# A minibinder against a Myxococcota SCP2 domain

A helical arginine, the only positively charged residue in the site, sits beside the acidic and nonpolar surface that this 84-residue minibinder is modelled to cover. The target is an SCP2 domain-containing protein from Myxococcota. Structures and outcomes here are computed, so each statement about binding is a prediction and not a measurement.

Target sequence: MAAIELAPGADDNGLAIMLATLMAENVASHPARHRILDRLRGRVAIVAEDAEVSLTMEFRGGRVVLHHGIVGIPDLTIRGEAELIGDMSRMESVGPLPDPRGEVNRTMWRALREKRLRILGLPRALPLLLGMGEVLAVS

Starting binder: MSKKKRKKKEKAFVKKVKKLAKRISKAIGGPVDEEILDQVIKAGIAGDAQALFYYIELLKNVPDVKEANDILIDNWKAFVRANT

This is the structural model for those sequences.
């Protein structure tokens, strides 16, 4: 049974296809990320506003289902430009924390300040945000 | 959208996809499957997310996971630019 699953209709969603592929490759190649996935529970809505596409990642403790559109009540919502959302997986880390010196990291910080990227559900959903980031990170 | 603007976006998409295909070719040490690349281009111009599944197939032999994932992200960004 696959740890990363596209729900019916999500295979027509390019953002869902990309994110599912990234997570599957990361978990397969990094056993520690599988352990992080085991602890993640909740719903993350991701909205690429300019591309008019959205999805919901449903973490079920060791499994993730990606749904087309907003399904259920999200614990965490990330809204922004599609290119910023695509680049989130390129953020650099020092241990468990984002590296403020990373070029992509600085771009994301600027986008947050300029409201081109918005993250809703903090601080309560911070563990979900950080865990998802670790599972998705291209490293 | 005007025909001129659409043609410009299509040309930019084709150029970027072919540039990314050269990165794949270098990473695998051989040519990419040209039939699959044609399908990426046709589907991507049509705005069909199937283009991403075709591109994932081109990436299957890239040995470095980080590089394959970086190329996938760049291809997705090109797809979005062409269709927004």
């Amino acid at each position: 049974m696959a740890a990363i699953e596209l729900a019916p209709g999500a295979d027509d969603n390019g953002l869902a296809i990309m994110l599912a592929t990234l997570m599957a490759e990361n978990v397969a190649s990094h056993p520690a990320r599988h352990r992080i996935l085991d602890r993640l529970r909740g719903r993350v809505a991701i909205v690429a506003e300019d591309a008019e596409v959205s999805l919901t990642m449903e973490f079920r403790g060791g499994r993730v289902v990606l749904h087309h559109g907003i399904v259920g009540i999200p614990d965490l919502t990330i809204r922004g430009e599609a290119e910023l959302i695509g680049d989130m997986s390129r953020m650099e880390s020092v241990g468990p924390l984002p590296d403020p010196r990373g070029e992509v990291n600085r771009t994301m910080w600027r986008a947050l300040r300029e409201k081109r990227l918005r993250i809703l559900g903090l601080p309560r959903a911070l563990p979900l945000l950080l865990g998802m980031g670790e599972v998705l990170a291209v490293s | 959208m005007s025909k001129k603007k659409r043609k410009k976006k299509e040309k930019a998409f084709v150029k970027k996809v072919k540039k990314l295909a050269k990165r794949i070719s270098k990473a695998i040490g051989g040519p990419v499957d040209e039939e699959i690349l044609d399908q990426v281009i046709k589907a991507g111009i049509a705005g069909d997310a199937q283009a991403l599944f075709y591109y994932i197939e081109l990436l299957k032999n890239v040995p470095d996971v980080k590089e394959a994932n970086d190329i996938l992200i760049d291809n997705w960004k090109a797809f979005v630019r062409a269709n927004t």

The binder's helix 4 runs past the target's Met18, Leu22, Glu83 and Arg90, while helix 3 lies against the stretch from Asp11 to Thr21. Each trial makes one change to the reference, meaning the best design so far, and is compared with it.

## Helix 4 and the surface around Arg90

Trial 1 alters the binder by I73Y, replacing an isoleucine that rests against the target's Met18, Leu22 and Arg90. The predicted grip is thereby greatly loosened. The variant cannot be placed reliably on the target, probably because a tyrosine ring is too bulky for this space. The starting design remains the reference.

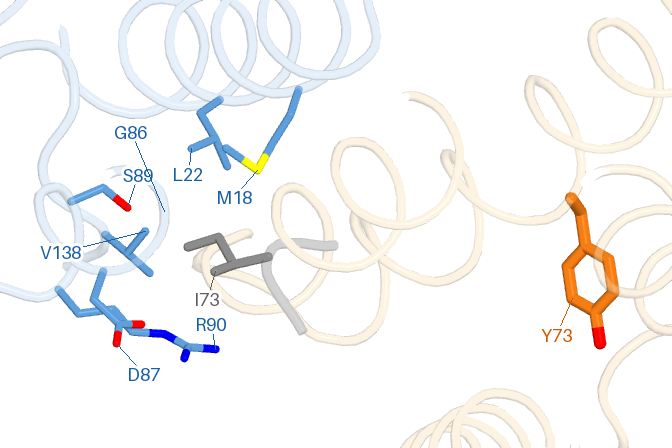
I73Y laid onto the earlier pose near Met18, Leu22 and Arg90, with the old side chain gray, the new one orange and target residues blue. Here and below, any dashes link polar atoms that lie close in one sampled model; the text goes by what most predictions agree on, which may be fewer bonds.

Trial 2 concerns the binder's Val80, which touches the target's Ala82. When V80I is introduced, the modelled complex is much weaker, and its arrangement is uncertain. One added carbon may crowd a close approach, although this small contact hardly explains so large a loss. Valine stays.

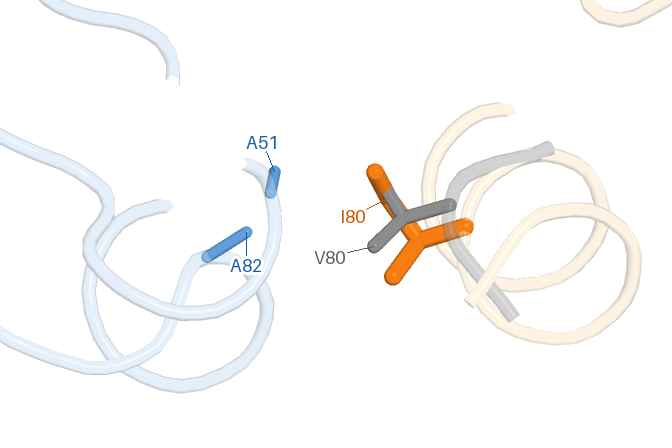
V80I beside the target's Ala51 and Ala82.

Trial 3, D74K, replaces a binder aspartate that forms a salt bridge with the target's Arg90. In silico, this should lower affinity sharply. No dependable binding geometry emerges, and the change is dropped. Lysine cannot keep the salt bridge and would be expected to repel the arginine as well.

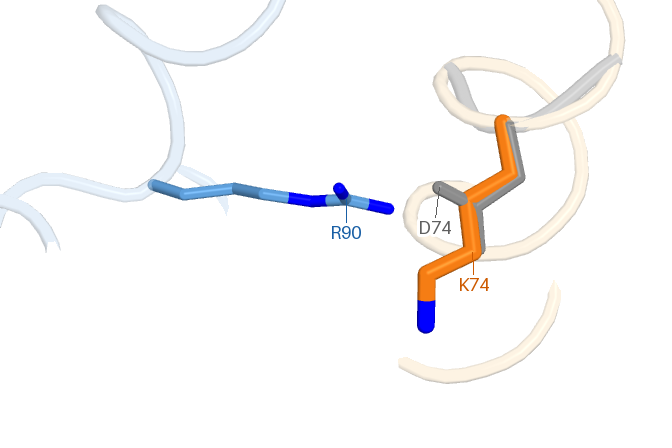
D74K overlaid on the earlier pose, next to the target's Arg90.

Trial 4 makes D70R. The binder's Asp70 also pairs with Arg90, through a salt bridge and a backbone hydrogen bond. After the change, the binder is predicted to hold on far more loosely than the reference does, with no well-defined position. The likely cost is the lost charge pair, compounded by setting one arginine against another. Asp70 is kept.

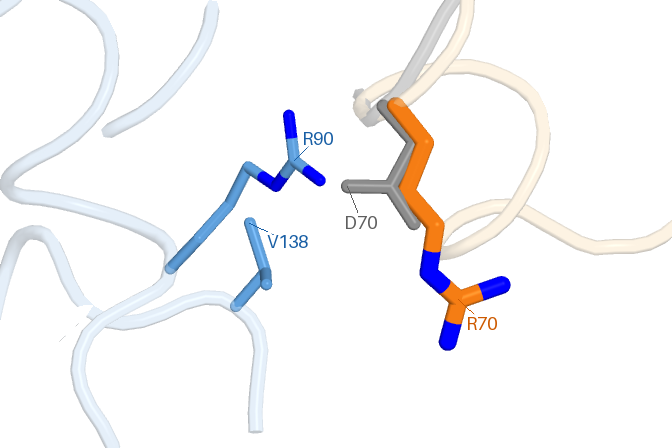
D70R with the target's Arg90 and Val138.

## Helix 4 at Glu83

In trial 5 the binder is altered by R81L, at an arginine that forms a salt bridge with the target's Glu83. Its computed grip is greatly loosened, and the model cannot settle on a complex. Leucine presumably leaves the carboxylate without its partner, so the reference stands.

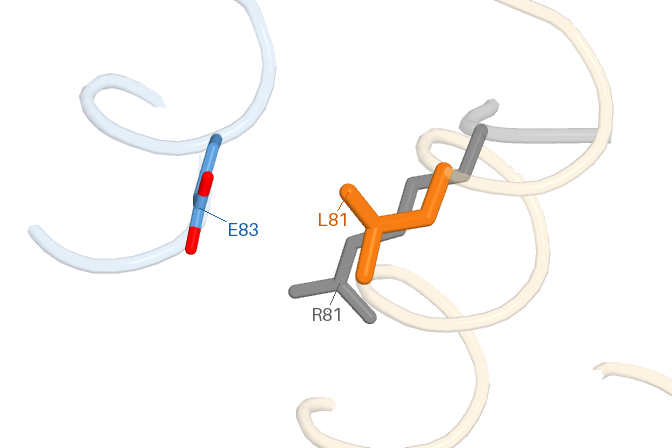
R81L near the target's Glu83.

Trial 6 puts histidine in place of the same Glu83-pairing arginine. When R81H is introduced, the predicted complex is much weaker and its geometry unreliable. Histidine is polar, but shorter and mostly uncharged at neutral pH. Together with the leucine result, this suggests that the position needs positive charge and reach. Arg81 stays.

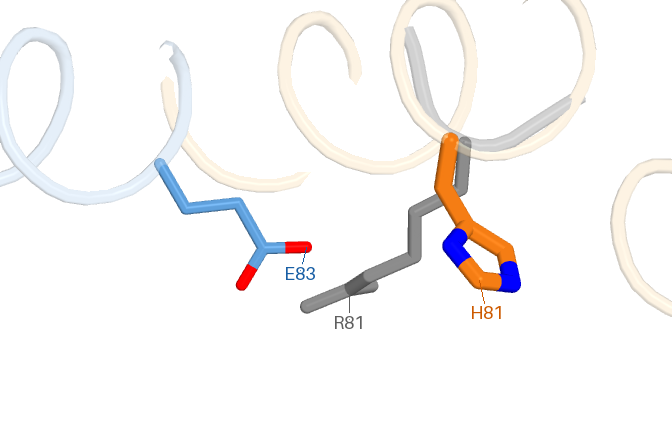
R81H placed on the earlier pose, facing the target's Glu83.

## The middle of helix 4

Trial 7, D74S, exchanges the aspartate bridging to the target's Arg90 for a small neutral residue. In silico, affinity should fall steeply, and the binder has no trustworthy placement. Serine brings no repulsion yet fails as lysine does, which points to the missing negative charge as the shared cause. The change is discarded.

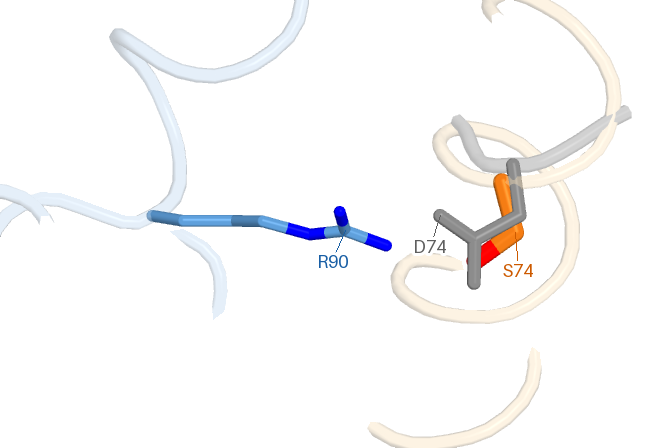
D74S superimposed on the earlier pose beside the target's Arg90.

Trial 8 makes L72A, trimming a binder leucine that lies against the target's Met18 and Thr21. The binder is then expected to hold on much more loosely than the reference, and how it would sit is unclear. Alanine probably leaves a gap in the nonpolar center of the interface. Leu72 is retained.

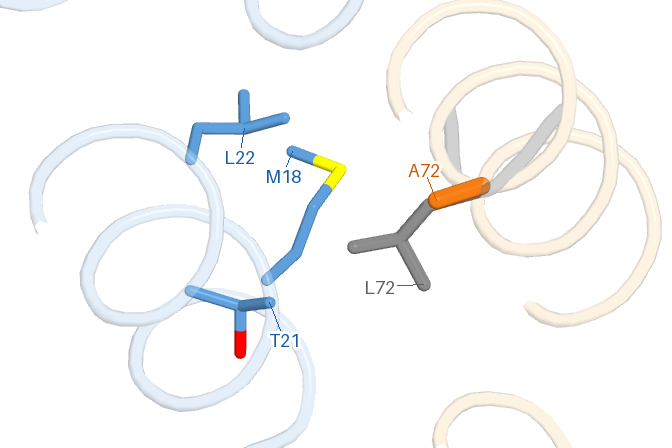
L72A laid onto the earlier pose, with the target's Met18, Thr21 and Leu22.

Trial 9 alters the binder by D70S, at the aspartate with a salt bridge and backbone hydrogen bond to Arg90. The predicted grip is loosened, though less than with D70R. Ser70 keeps the backbone bond and makes a further hydrogen bond to Arg90, but the salt bridge is gone. A neutral bond seems only a partial substitute for the charge pair, and the reference is unchanged.

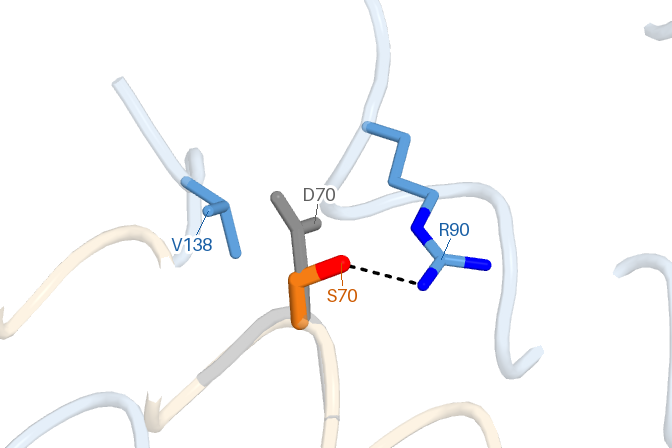
D70S alongside the target's Arg90 and Val138.

Trial 10 addresses the binder's Asn69, which touches the target's Leu22 and Val138 and hydrogen-bonds to Asn26. When N69E is introduced, the modelled complex is far weaker and cannot be defined with confidence. Glutamate is longer, lacks the amide's hydrogen-bond donor and brings charge to a partly nonpolar spot, any of which could disturb the fit. Asn69 stays.

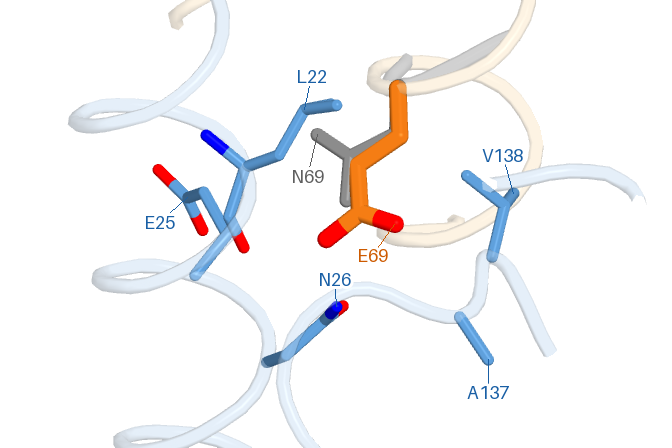
N69E overlaid on the earlier pose among the target's Leu22, Glu25, Asn26 and Val138.

## Helix 3 at Asp11

Trial 11, F53Y, adds a hydroxyl to a binder ring that contacts the target's Leu6, Asp11 and Ile17. In silico, this should raise affinity greatly. Tyr53 still lies against Asp11 and Ile17, no longer touches Leu6, and gains a hydrogen bond to the backbone of Asp11. That bond probably anchors helix 3 while the ring preserves most of the packing. The F53Y design becomes the reference.

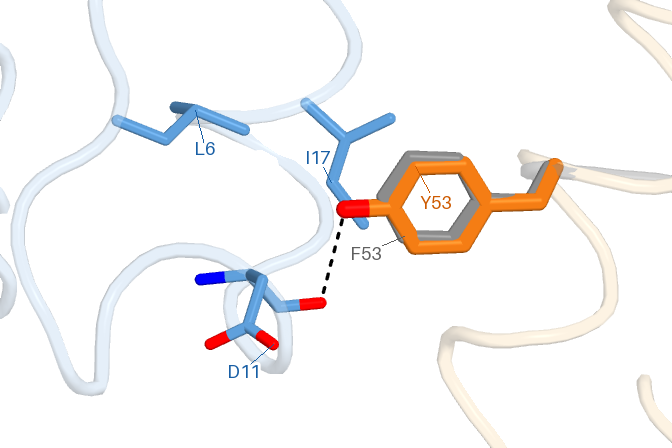
F53Y with the target's Leu6, Asp11 and Ile17.

## Charged and nonpolar contacts along helix 4

Trial 12 makes D70Q, again at the aspartate tied to Arg90 by charge and a backbone hydrogen bond. The binder is predicted to hold on far more loosely than the new reference, without a reliable placement. Arginine, serine and glutamine all give up the negative charge, and the longer two fare worst, so both charge and short length appear to matter. Asp70 remains.

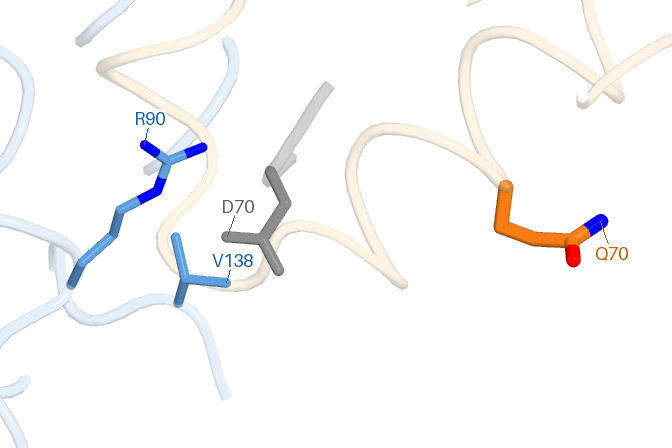
D70Q set on the earlier pose near the target's Arg90 and Val138.

In trial 13 the binder is altered by K77A. In the reference, Lys77 rests against the target's Glu83 and forms salt bridges with it and Asp87, but also sits near the like charge of Arg90. The computed grip is greatly loosened, leaving the complex ill-defined. Attraction to the acids evidently outweighs any repulsion from the arginine, and the lysine is kept.

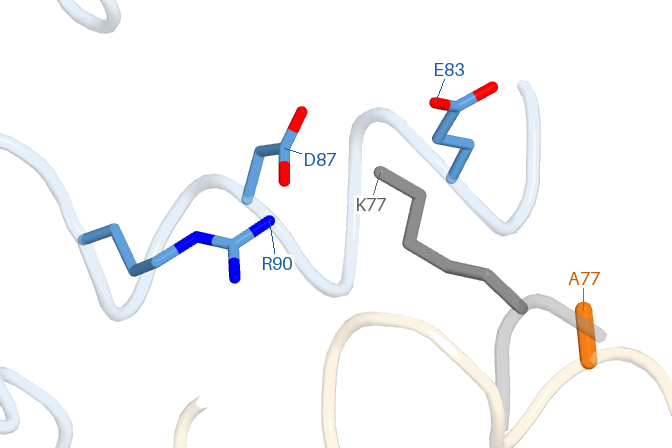
K77A with the target's Glu83, Asp87 and Arg90.

Trial 14 returns to the binder's Leu72, which covers the target's Met18 and Thr21. When L72V is introduced, the predicted complex is much weaker, with an uncertain geometry. Valine is nonpolar but, like alanine, probably too short to fill the space, and its branching suits a helix less well. The change is not carried forward.

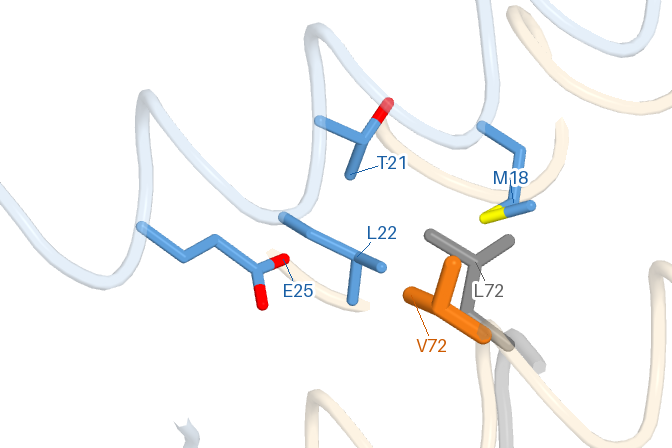
L72V opposite the target's Met18, Thr21, Leu22 and Glu25.

## The target's Asp11 to Asn26 stretch

Trial 15, Y53D, replaces the binder tyrosine that touches Asp11 and Ile17 and hydrogen-bonds to the Asp11 backbone. In silico, affinity should drop sharply, and no credible arrangement is found. Aspartate lacks the ring, is probably too short to make the same bond, and puts negative charge near the target's own Asp11. Tyr53 stays.

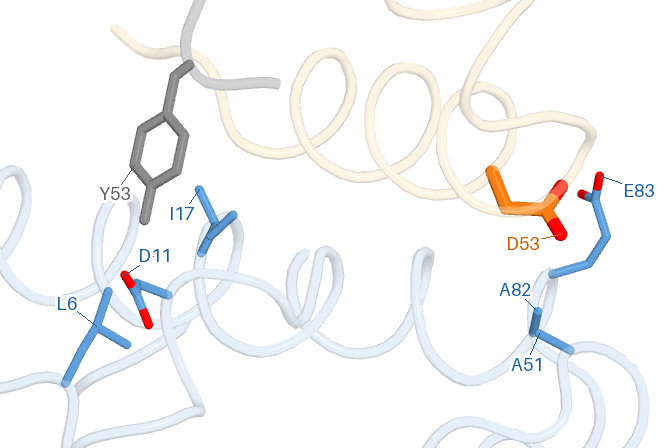
Y53D laid onto the earlier pose, with target residues including Leu6, Asp11 and Ile17.

Trial 16 makes N69A, removing the binder amide that bonds to the target's Asn26 and touches Leu22 and Val138. The binder is expected to hold on much more loosely than the reference. Ala69 reaches only Val138. Elsewhere, the binder's Val65, Lys66 and Ile73 lose touch with the target's Glu25, Ser139 and Gly86, respectively. Asparagine therefore seems to help seat this whole part of helix 4, and it is retained.

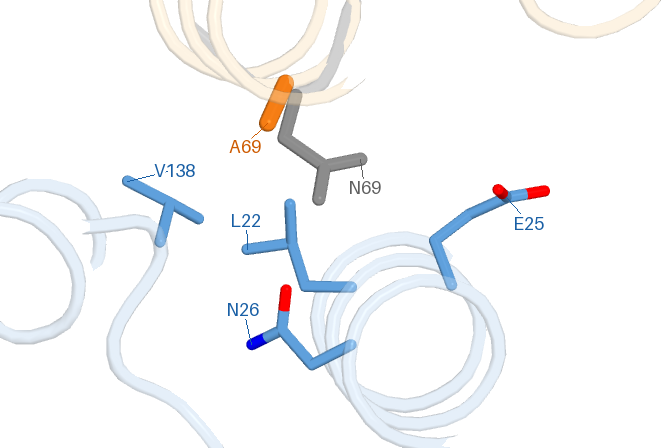
N69A among the target's Leu22, Glu25, Asn26 and Val138.

Trial 17 alters the binder by A68K, at a helix 4 alanine with no steady target contact. The predicted grip is thereby tightened. Lys68 lies along the target's Glu25 and forms a salt bridge with it, apparently reaching an acid that alanine could not use. The design with F53Y and A68K becomes the reference.

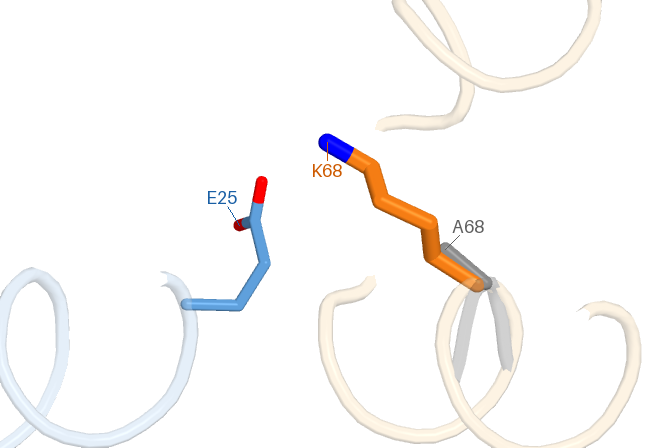
A68K beside the target's Glu25.

Trial 18 concerns the binder's Tyr55, a helix 3 residue with no steady target contact. When Y55F is introduced, the modelled complex is tighter. Phe55 makes no lasting contact either, and the binder's Ile73 loses touch with the target's Met18, so the contacts do not explain the gain. An effect on the binder's own packing is possible. The change is kept.

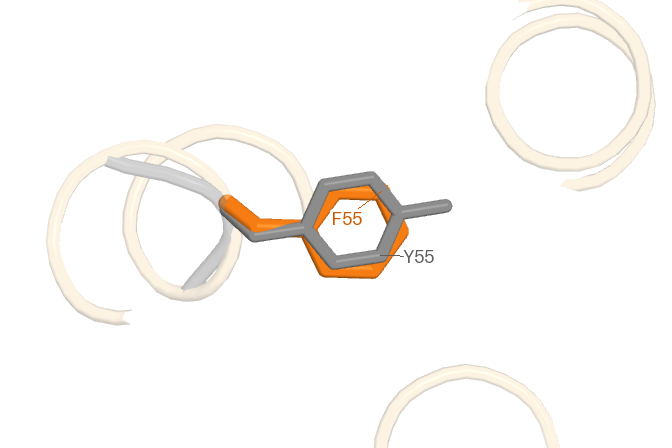
Y55F, with no target residue close enough to be drawn.

## The interface as a whole

The best design carries F53Y, Y55F and A68K. It is predicted to bind far better than the starting design, and its interface is modelled with confidence.

Final binder: MSKKKRKKKEKAFVKKVKKLAKRISKAIGGPVDEEILDQVIKAGIAGDAQALYYFIELLKNVPDVKEKNDILIDNWKAFVRANT

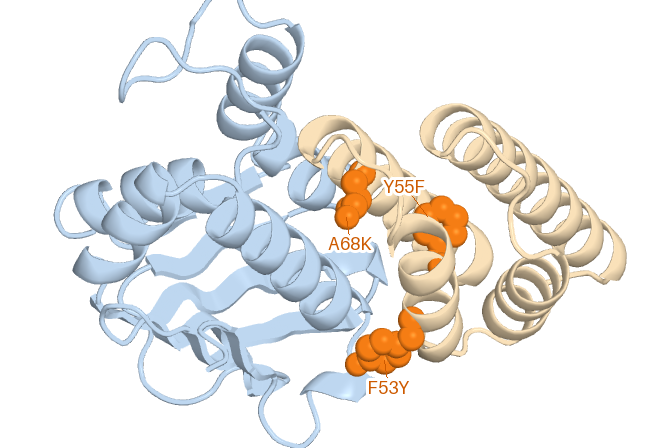
The final complex, with the target pale blue, the binder pale orange and the side chains that differ from the start as orange spheres.

The predictions favor a nonpolar center flanked by well-matched polar groups. In the center, the binder needs leucine's reach at 72, against the target's Met18, Thr21 and Leu22, and prefers isoleucine to a bulky tyrosine at 73. Valine is favored over isoleucine at 80, although it has no steady contact in the final model. The binder's Trp76 spans the target's Gly14, Leu15, Met18, Ala82 and Gly86, but no trial tests it.

Around that center, the models favor binder aspartates at 70 and 74 for the target's Arg90, Lys77 and Arg81 for the Glu83 and Asp87 patch, and Lys68 for Glu25. Position 69 suits asparagine, which bonds to the target's Asn26. Position 53 suits tyrosine, with its ring against Ile17 and a hydrogen bond to the Asp11 backbone. Phenylalanine is preferred at 55, apparently for an indirect reason.

The changes to avoid, by these predictions, are neutralizing or reversing a salt-bridging charge, shortening the side chain at 69 or 72, enlarging it at 73 or 80, and placing an acid at 53 or 69.